# Reading a nanobody interface on a YdhG-like protein

An aspartate on a helix of the target sat against a tyrosine, a phenylalanine and an arginine of the starting nanobody. That target was a YdhG-like domain-containing protein from an Actinomycetes bacterium. Every structure and outcome here was predicted by computer, and none was tested experimentally.

Target sequence: MARQPLEDFLATKDQSIHALIVTLDKAILKGAPDVDTAIKWKQYMYSFDSKWMSPICCIDTTKKGIALRFMSADLMADPLEVFRFGASGMGTWDIPFDSKIKAADITRYVKDAVAVHKTKS

Starting nanobody: EVQLVESGGGLVQAGGSLGLSCSASGLIFSLYTMGWYRQAPGKQREFVARISAGGKPNYADTVKGRFTISRDNAKNTVYLQMNSLKPEDTAVYYCSSAAPLLPVYWGQGTLVTVSS

Folding the sequences together gives this model.
């Protein structure tokens, strides 16, 4: 496993959002404990086998919140109806900075993303 | 056994309209997100539209405003209304079904040809 510390990503972000990012990181790793992590394209990437062009998900920040992006969202059920879709079938879960998120929901989505990823290989 | 069966494909002139349907059996339809994908010759299969179990639609940017996805849970059927068709919409269209932690199921496809 190749893991770039989350602290490297946090160092680039205002301290006021660190707790939200840490909560997301913990929930993501609970759903995908065997992924690699790295900063690529200013995003914190979670991927198997260091395949940074096809991550399970990544944390991006915007002016209004966290953009939690899922590369295979088009194949995911999205039971909470949270995804905003782009041209390539990538789905974004927009999480405003003042949100109280349910870590279990994040973990459930990551587990589904892992399951979808395994059907591709 | 899960079966998804597409119908409604055919030949249509550019600017025309076509409605696709997909009948599902072997699953509890109301619990599934249903989707449409397409594959043109020599290209990768691409996302077109999806509709969640709760009825929220999502579209690829290339079809947004022209295509409408809907579902009828009483008939176990998902629909794709395609308007303002272009030659680049020519493809085999596939129905899909998804639920958390379950396999994605695919139909056999229906051919849509848009002539200029």
């Amino acid at each position: 496993m190749a893991r770039q510390p989350l602290e490297d990503f946090l160092a680039t972000k205002d301290q006021s959002i660190h707790a939200l990012i840490v909560t997301l990181d913990k929930a993501i790793l609970k759903g995908a404990p065997d992924v690699d992590t790295a900063i690529k394209w200013k995003q914190y990437m979670y991927s198997f086998d260091s395949k940074w062009m096809s991550p399970i998900c990544c944390i991006d920040t915007t002016k209004k919140g966290i953009a939690l992006r899922f590369m295979s969202a088009d194949l995911m059920a999205d039971p909470l109806e949270v995804f905003r879709f782009g041209a390539s079938g990538m789905g974004t879960w927009d999480i405003p900075f003042d949100s109280k998120i349910k870590a279990a929901d994040i973990t459930r989505y990551v587990k589904d993303a892992v399951a979808v990823h395994k059907t591709k290989s | 056994e899960v079966q998804l069966v597409e119908s409604g494909g055919g030949l249509v002139q550019a600017g025309g309209s076509l409605g696709l349907s997909c009948s599902a059996s072997g699953l509890i339809f109301s619990l599934y997100t249903m989707g449409w994908y397409r594959q043109a010759p020599g290209k990768q299969r691409e996302f077109v539209a999806r509709i969640s179990a709760g009825g929220k639609p999502n579209y690829a940017d290339t079809v947004k405003g022209r295509f409408t996805i809907s579902r009828d849970n009483a008939k176990n059927t998902v629909y794709l209304q395609m308007n303002s068709l272009k030659p680049e919409d020519t493809a085999v269209y596939y129905c899909s079904s998804a639920a958390p932690l379950l396999p994605v199921y695919w139909g056999q496809g229906t051919l849509v040809t848009v002539s200029s």

Numbering runs sequentially along each chain, without an antibody scheme. The aspartate was the target's D74, and its binder partners were framework Y37 and F47 and CDR2 residue R50. CDR2 also reached the target's E81 and F85, while CDR3 extended toward the helix bearing K111 and D112. Each mutant was made from, and compared with, the best design so far, called the template.

## 1. G54A

With G54A in CDR2, the mutant underperformed in silico. The glycine had only grazed the target's E81, and the alanine version gave no reliable pose to inspect. This turn may need glycine's backbone freedom or small size.

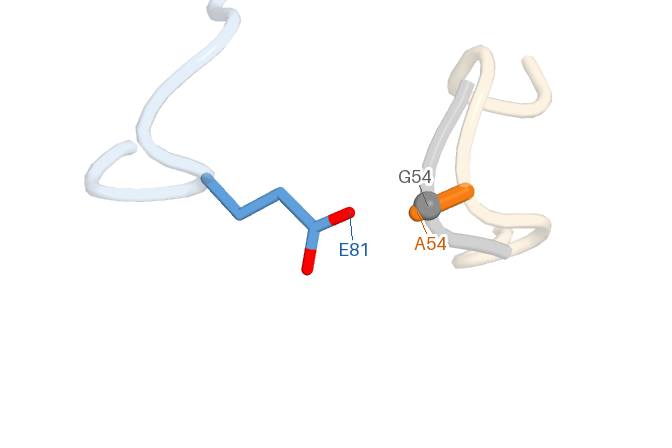
G54A beside the target's E81, with the old side chain gray, the new one orange and target residues blue. The close-ups each come from a single predicted structure, whose polar contacts are dashed; the text goes by what most predictions agree on, which may be fewer bonds.

## 2. I28T and P100E

Combining I28T in CDR1 with P100E in CDR3 scored above the template, and both were carried forward. Position 28 made no lasting target contact either way. P100 had rested on the target's A77 and P79, whereas the glutamate lay against P79, R108 and D112 and formed a salt bridge with R108. That charge pairing was the likelier explanation, although the substitutions were not separated.

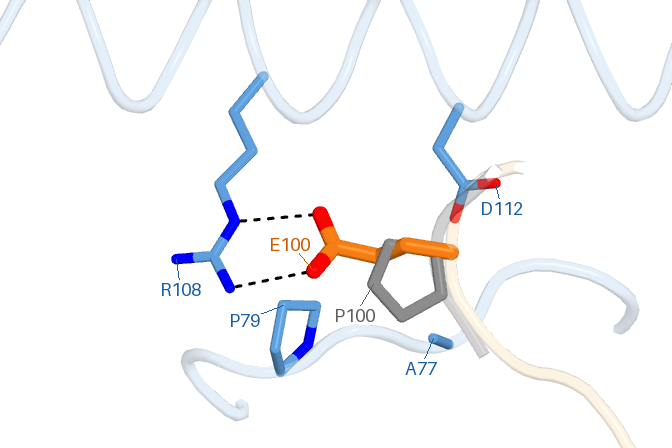
P100E with the target's A77, P79, R108 and D112.

## 3. E100P and L102G

The CDR3 pair E100P and L102G came out behind in the prediction. No trustworthy pose emerged. Restoring proline removed the charge that had paired with the target's R108, while glycine may have loosened the loop, although L102 had no steady target contact. Either could have contributed.

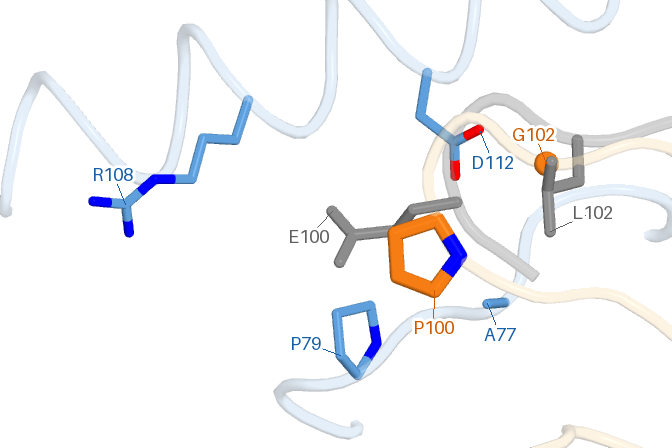
E100P and L102G, shown with the target's A77, P79, R108 and D112.

## 4. A98R

A98R, in CDR3, made the modelled interaction much stronger and entered the template. Alanine had scarcely reached the target's L75, M76 and A77. Arginine hydrogen-bonded to the L75 backbone and formed a salt bridge with D112, apparently because its long, positively charged side chain could span the two.

The binder's L101 also gained packing on the target's D112, while binder T33 and E100 lost packing on target A77 and P79, respectively.

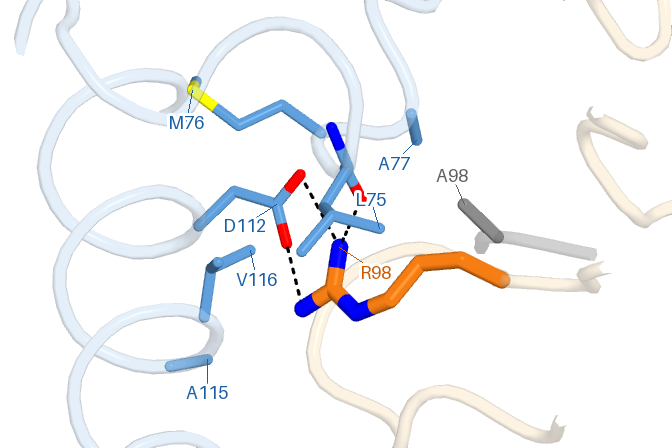
A98R among the target's L75, M76, A77, D112, A115 and V116.

## 5. K56H

The CDR2 substitution K56H scored about level with the template and was not kept. Histidine still lay against the target's E81 but lacked lysine's hydrogen bond to its backbone, suggesting that this bond contributed little.

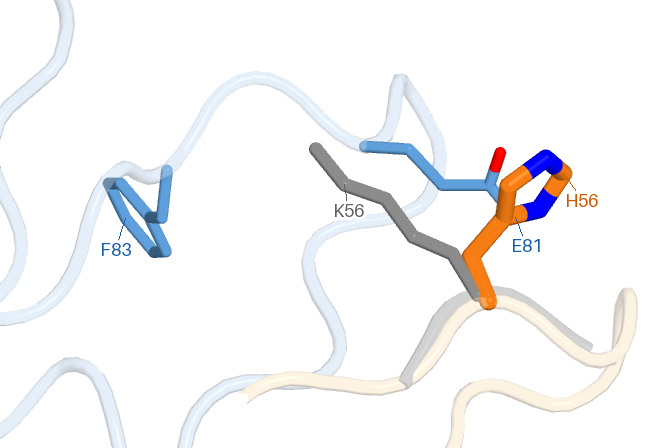
K56H near the target's E81 and F83.

## 6. R98H

R98H scored far below the template. Histidine touched the target's M76, A77, D112 and V116 and hydrogen-bonded to D112, but the salt bridge and the bond to the L75 backbone were gone. Extra packing by a shorter, largely neutral ring seemed a poor trade for arginine's reach and charge.

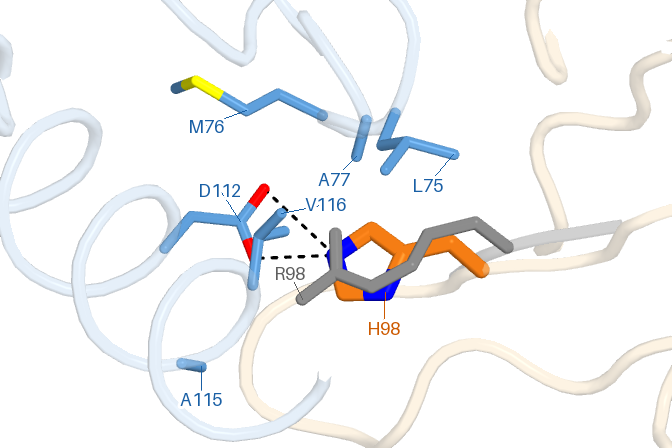
R98H with the target's L75, M76, A77, D112, A115 and V116.

## 7. Y32S

In CDR1, Y32S outperformed the template in silico and was retained. Neither tyrosine nor serine held a steady target contact. Elsewhere, binder R98 gained packing on target V116 and binder E100 on target A77, while binder V104 left target L75. Removing the ring may have let CDR3 settle differently, but the contacts offered no direct explanation.

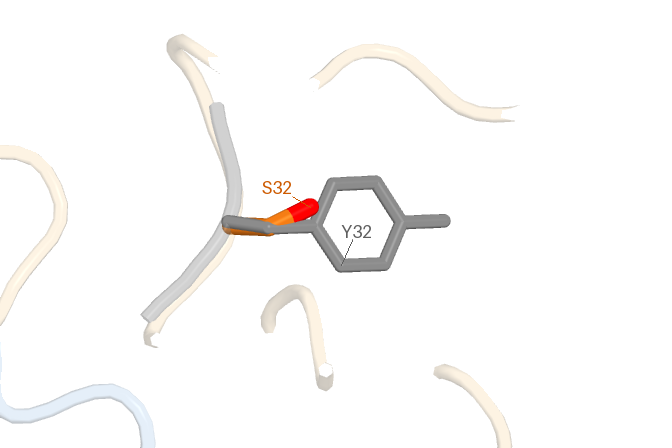
Y32S, with no target residue close enough to be drawn.

## 8. N58Y and E100M

When N58Y in CDR2 accompanied E100M in CDR3, the modelled interaction became much weaker. Tyrosine stayed against the target's F85 and added a hydrogen bond to the G86 backbone. Methionine covered the target's A77, P79, R108 and D112 but could not form glutamate's salt bridge with R108.

Binder Y37 also lost packing on target D74, and binder K56 lost its bonds to the target backbone at E81 and F83. The missing charge, the bulkier ring or both might have been responsible.

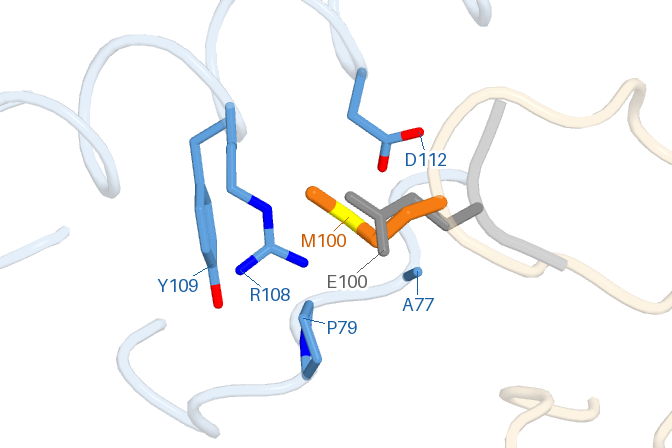
E100M with the target's A77, P79, R108, Y109 and D112.

## 9. Y59F

Y59F in CDR2 left the prediction essentially unchanged, and the template stayed. Both rings merely brushed the target's F85, so the tyrosine hydroxyl appeared to add little.

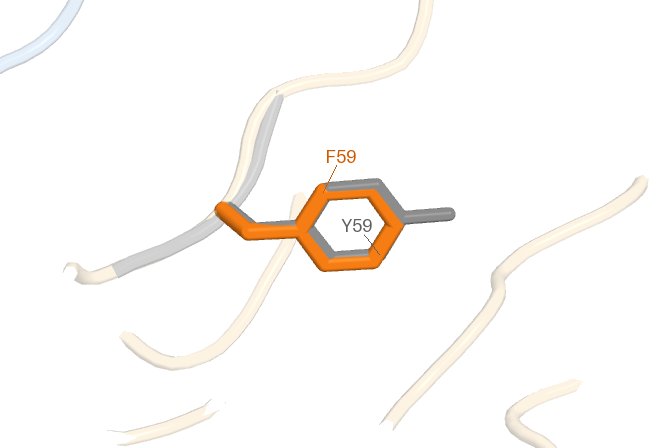
Y59F, with no target residue within drawing distance.

## 10. G55N and R98Y

The mutant carrying G55N in CDR2 and R98Y in CDR3 came out far behind in the prediction. It had no dependable pose. G55 had been at the edge of the target's E81, while R98 had engaged L75, D112 and V116. Tyrosine could not supply the salt bridge to D112, though replacing a loop glycine may also have mattered.

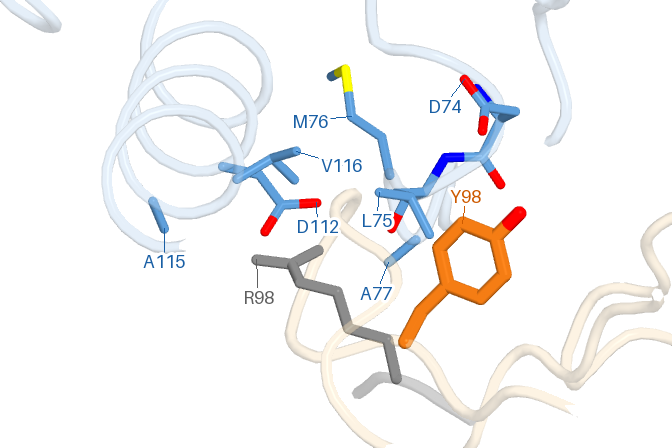
R98Y laid onto the earlier design's pose, with the target's D74, L75, M76, A77, D112, A115 and V116.

## 11. S52R

With S52R in CDR2, the design underperformed by a wide margin in silico. Serine had hydrogen-bonded to the target's E81. Arginine instead lay against D78 and E81 and formed a salt bridge with D78.

Despite some new contacts elsewhere, binder Y37 and F47 lost packing on target D74, and binder R50 lost its bond to the target's A73 backbone. Accommodating the long side chain probably shifted the surrounding interface.

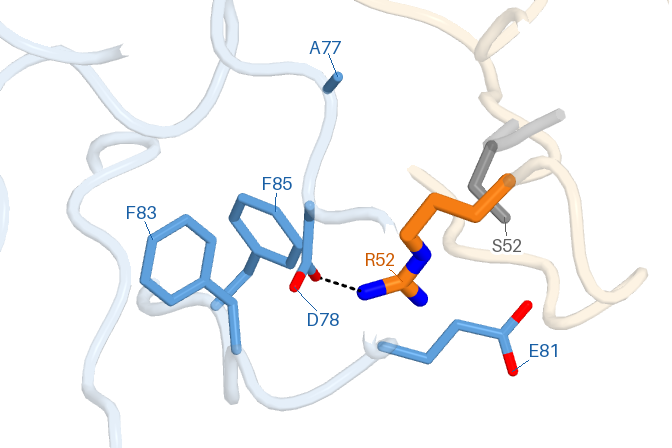
S52R with the target's A77, D78, E81, F83 and F85.

## 12. L101F

L101F, in CDR3, scored below the template. Like leucine, phenylalanine rested on the target's K111 and D112 and made a backbone hydrogen bond to D112. The contacts did not explain the difference.

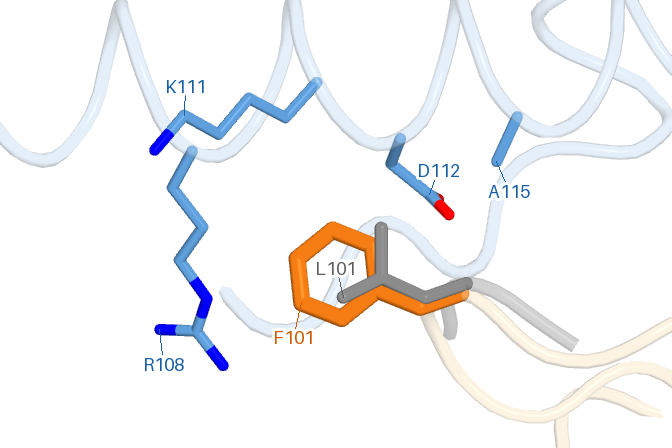
L101F beside the target's R108, K111, D112 and A115.

## 13. R98F and L101N

Together, the CDR3 substitutions R98F and L101N greatly weakened the modelled interaction. The pose was too uncertain to interpret. Phenylalanine lacked the charge and side-chain donors that arginine had offered the target's D112 and L75, while asparagine put a polar group where leucine had covered K111 and D112. Their separate effects remained unknown.

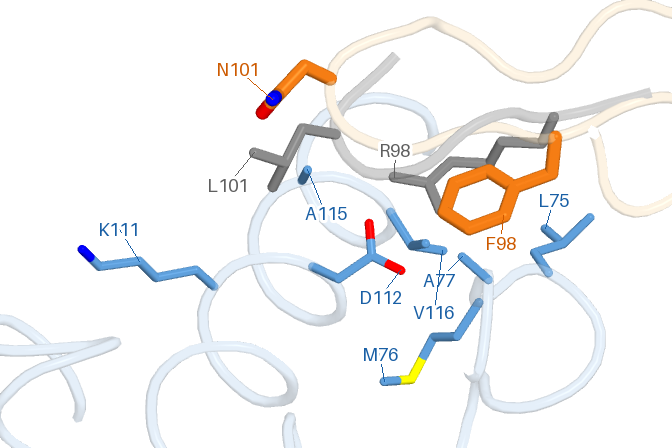
R98F and L101N laid onto the earlier design's pose, with the target's L75, M76, A77, K111, D112, A115 and V116.

## 14. R50L

The CDR2 substitution R50L fell far behind in the prediction. Arginine had hydrogen-bonded to the target backbone at A73, D74, M76 and A77. Leucine preserved the packing on D74 and F85 but made none of those bonds. This stretch of backbone probably presents carbonyl oxygens that suit a guanidinium group and that a hydrocarbon cannot satisfy.

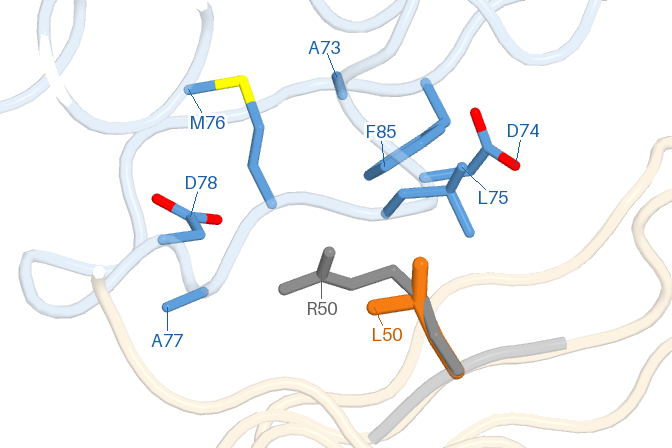
R50L with the target's A73, D74, L75, M76, A77, D78 and F85.

## 15. R98K and P103A

R98K with P103A, both in CDR3, underperformed in silico. Lysine kept the salt bridge to the target's D112 and touched M76 and A77, but lost the L75 backbone bond and the packing on V116. Proline had just brushed the target's T119, and alanine made no stable contact. Charge alone may not replace arginine's hydrogen bonding, although losing proline's rigidity could also have contributed.

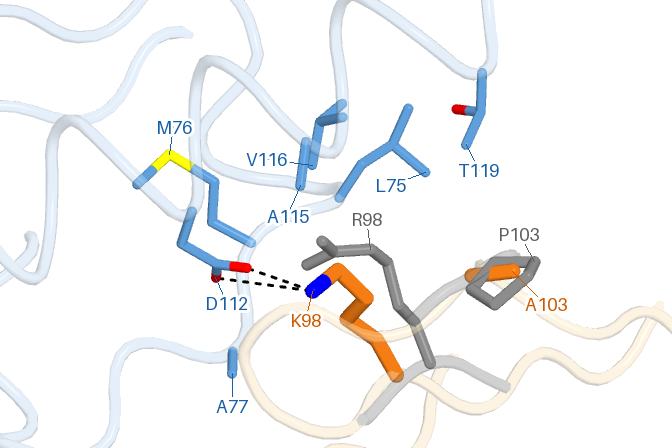
R98K and P103A with the target's L75, M76, A77, D112, A115, V116 and T119.

## 16. S52K

S52K in CDR2 scored far below the template. Lysine traded serine's bond to the target's E81 for one to the D78 backbone. Binder T33 and R50 lost their bonds to the target's A77 backbone, and binder K56 lost its bond to the E81 backbone. As with arginine here, a long side chain seemed to disturb neighbouring contacts, despite the acidic surroundings.

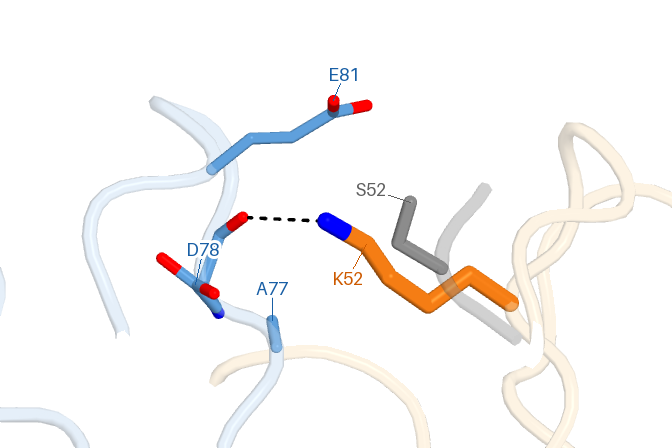
S52K with the target's A77, D78 and E81.

## What the target asked of a binder

The best design was the mutant from step 7, carrying I28T, Y32S, A98R and P100E. It scored far above the starting nanobody, with a confidently predicted interface.

Final nanobody: EVQLVESGGGLVQAGGSLGLSCSASGLTFSLSTMGWYRQAPGKQREFVARISAGGKPNYADTVKGRFTISRDNAKNTVYLQMNSLKPEDTAVYYCSSRAELLPVYWGQGTLVTVSS

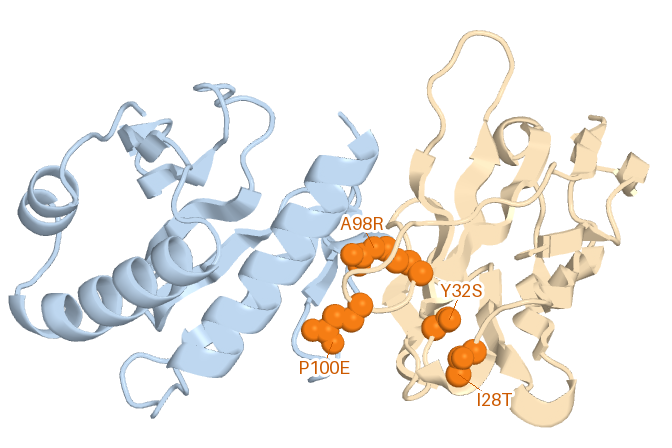
The final complex, with the target pale blue, the binder pale orange and the side chains that differ from the start as orange spheres.

The predictions favored arginine at binder positions 50 and 98: R50 to bond with the target backbone from A73 to A77, and R98 to link the L75 backbone with D112. They also favored a small polar residue at binder position 52 facing the target's E81, and leucine over phenylalanine at 101 against K111 and D112. Glutamate at binder position 100, paired with the target's R108, appeared useful but was never changed alone.

Around these, the binder's aromatic Y37, F47 and W106 covered the target's D74, L75 and F85, though they were never varied. Away from direct contact, serine was preferred to tyrosine at binder position 32, and glycine to alanine at 54.

The predictions argued against long basic side chains at binder position 52, rings at 98 and leucine at 50. Added packing or a new salt bridge did not pay when established hydrogen bonds were lost.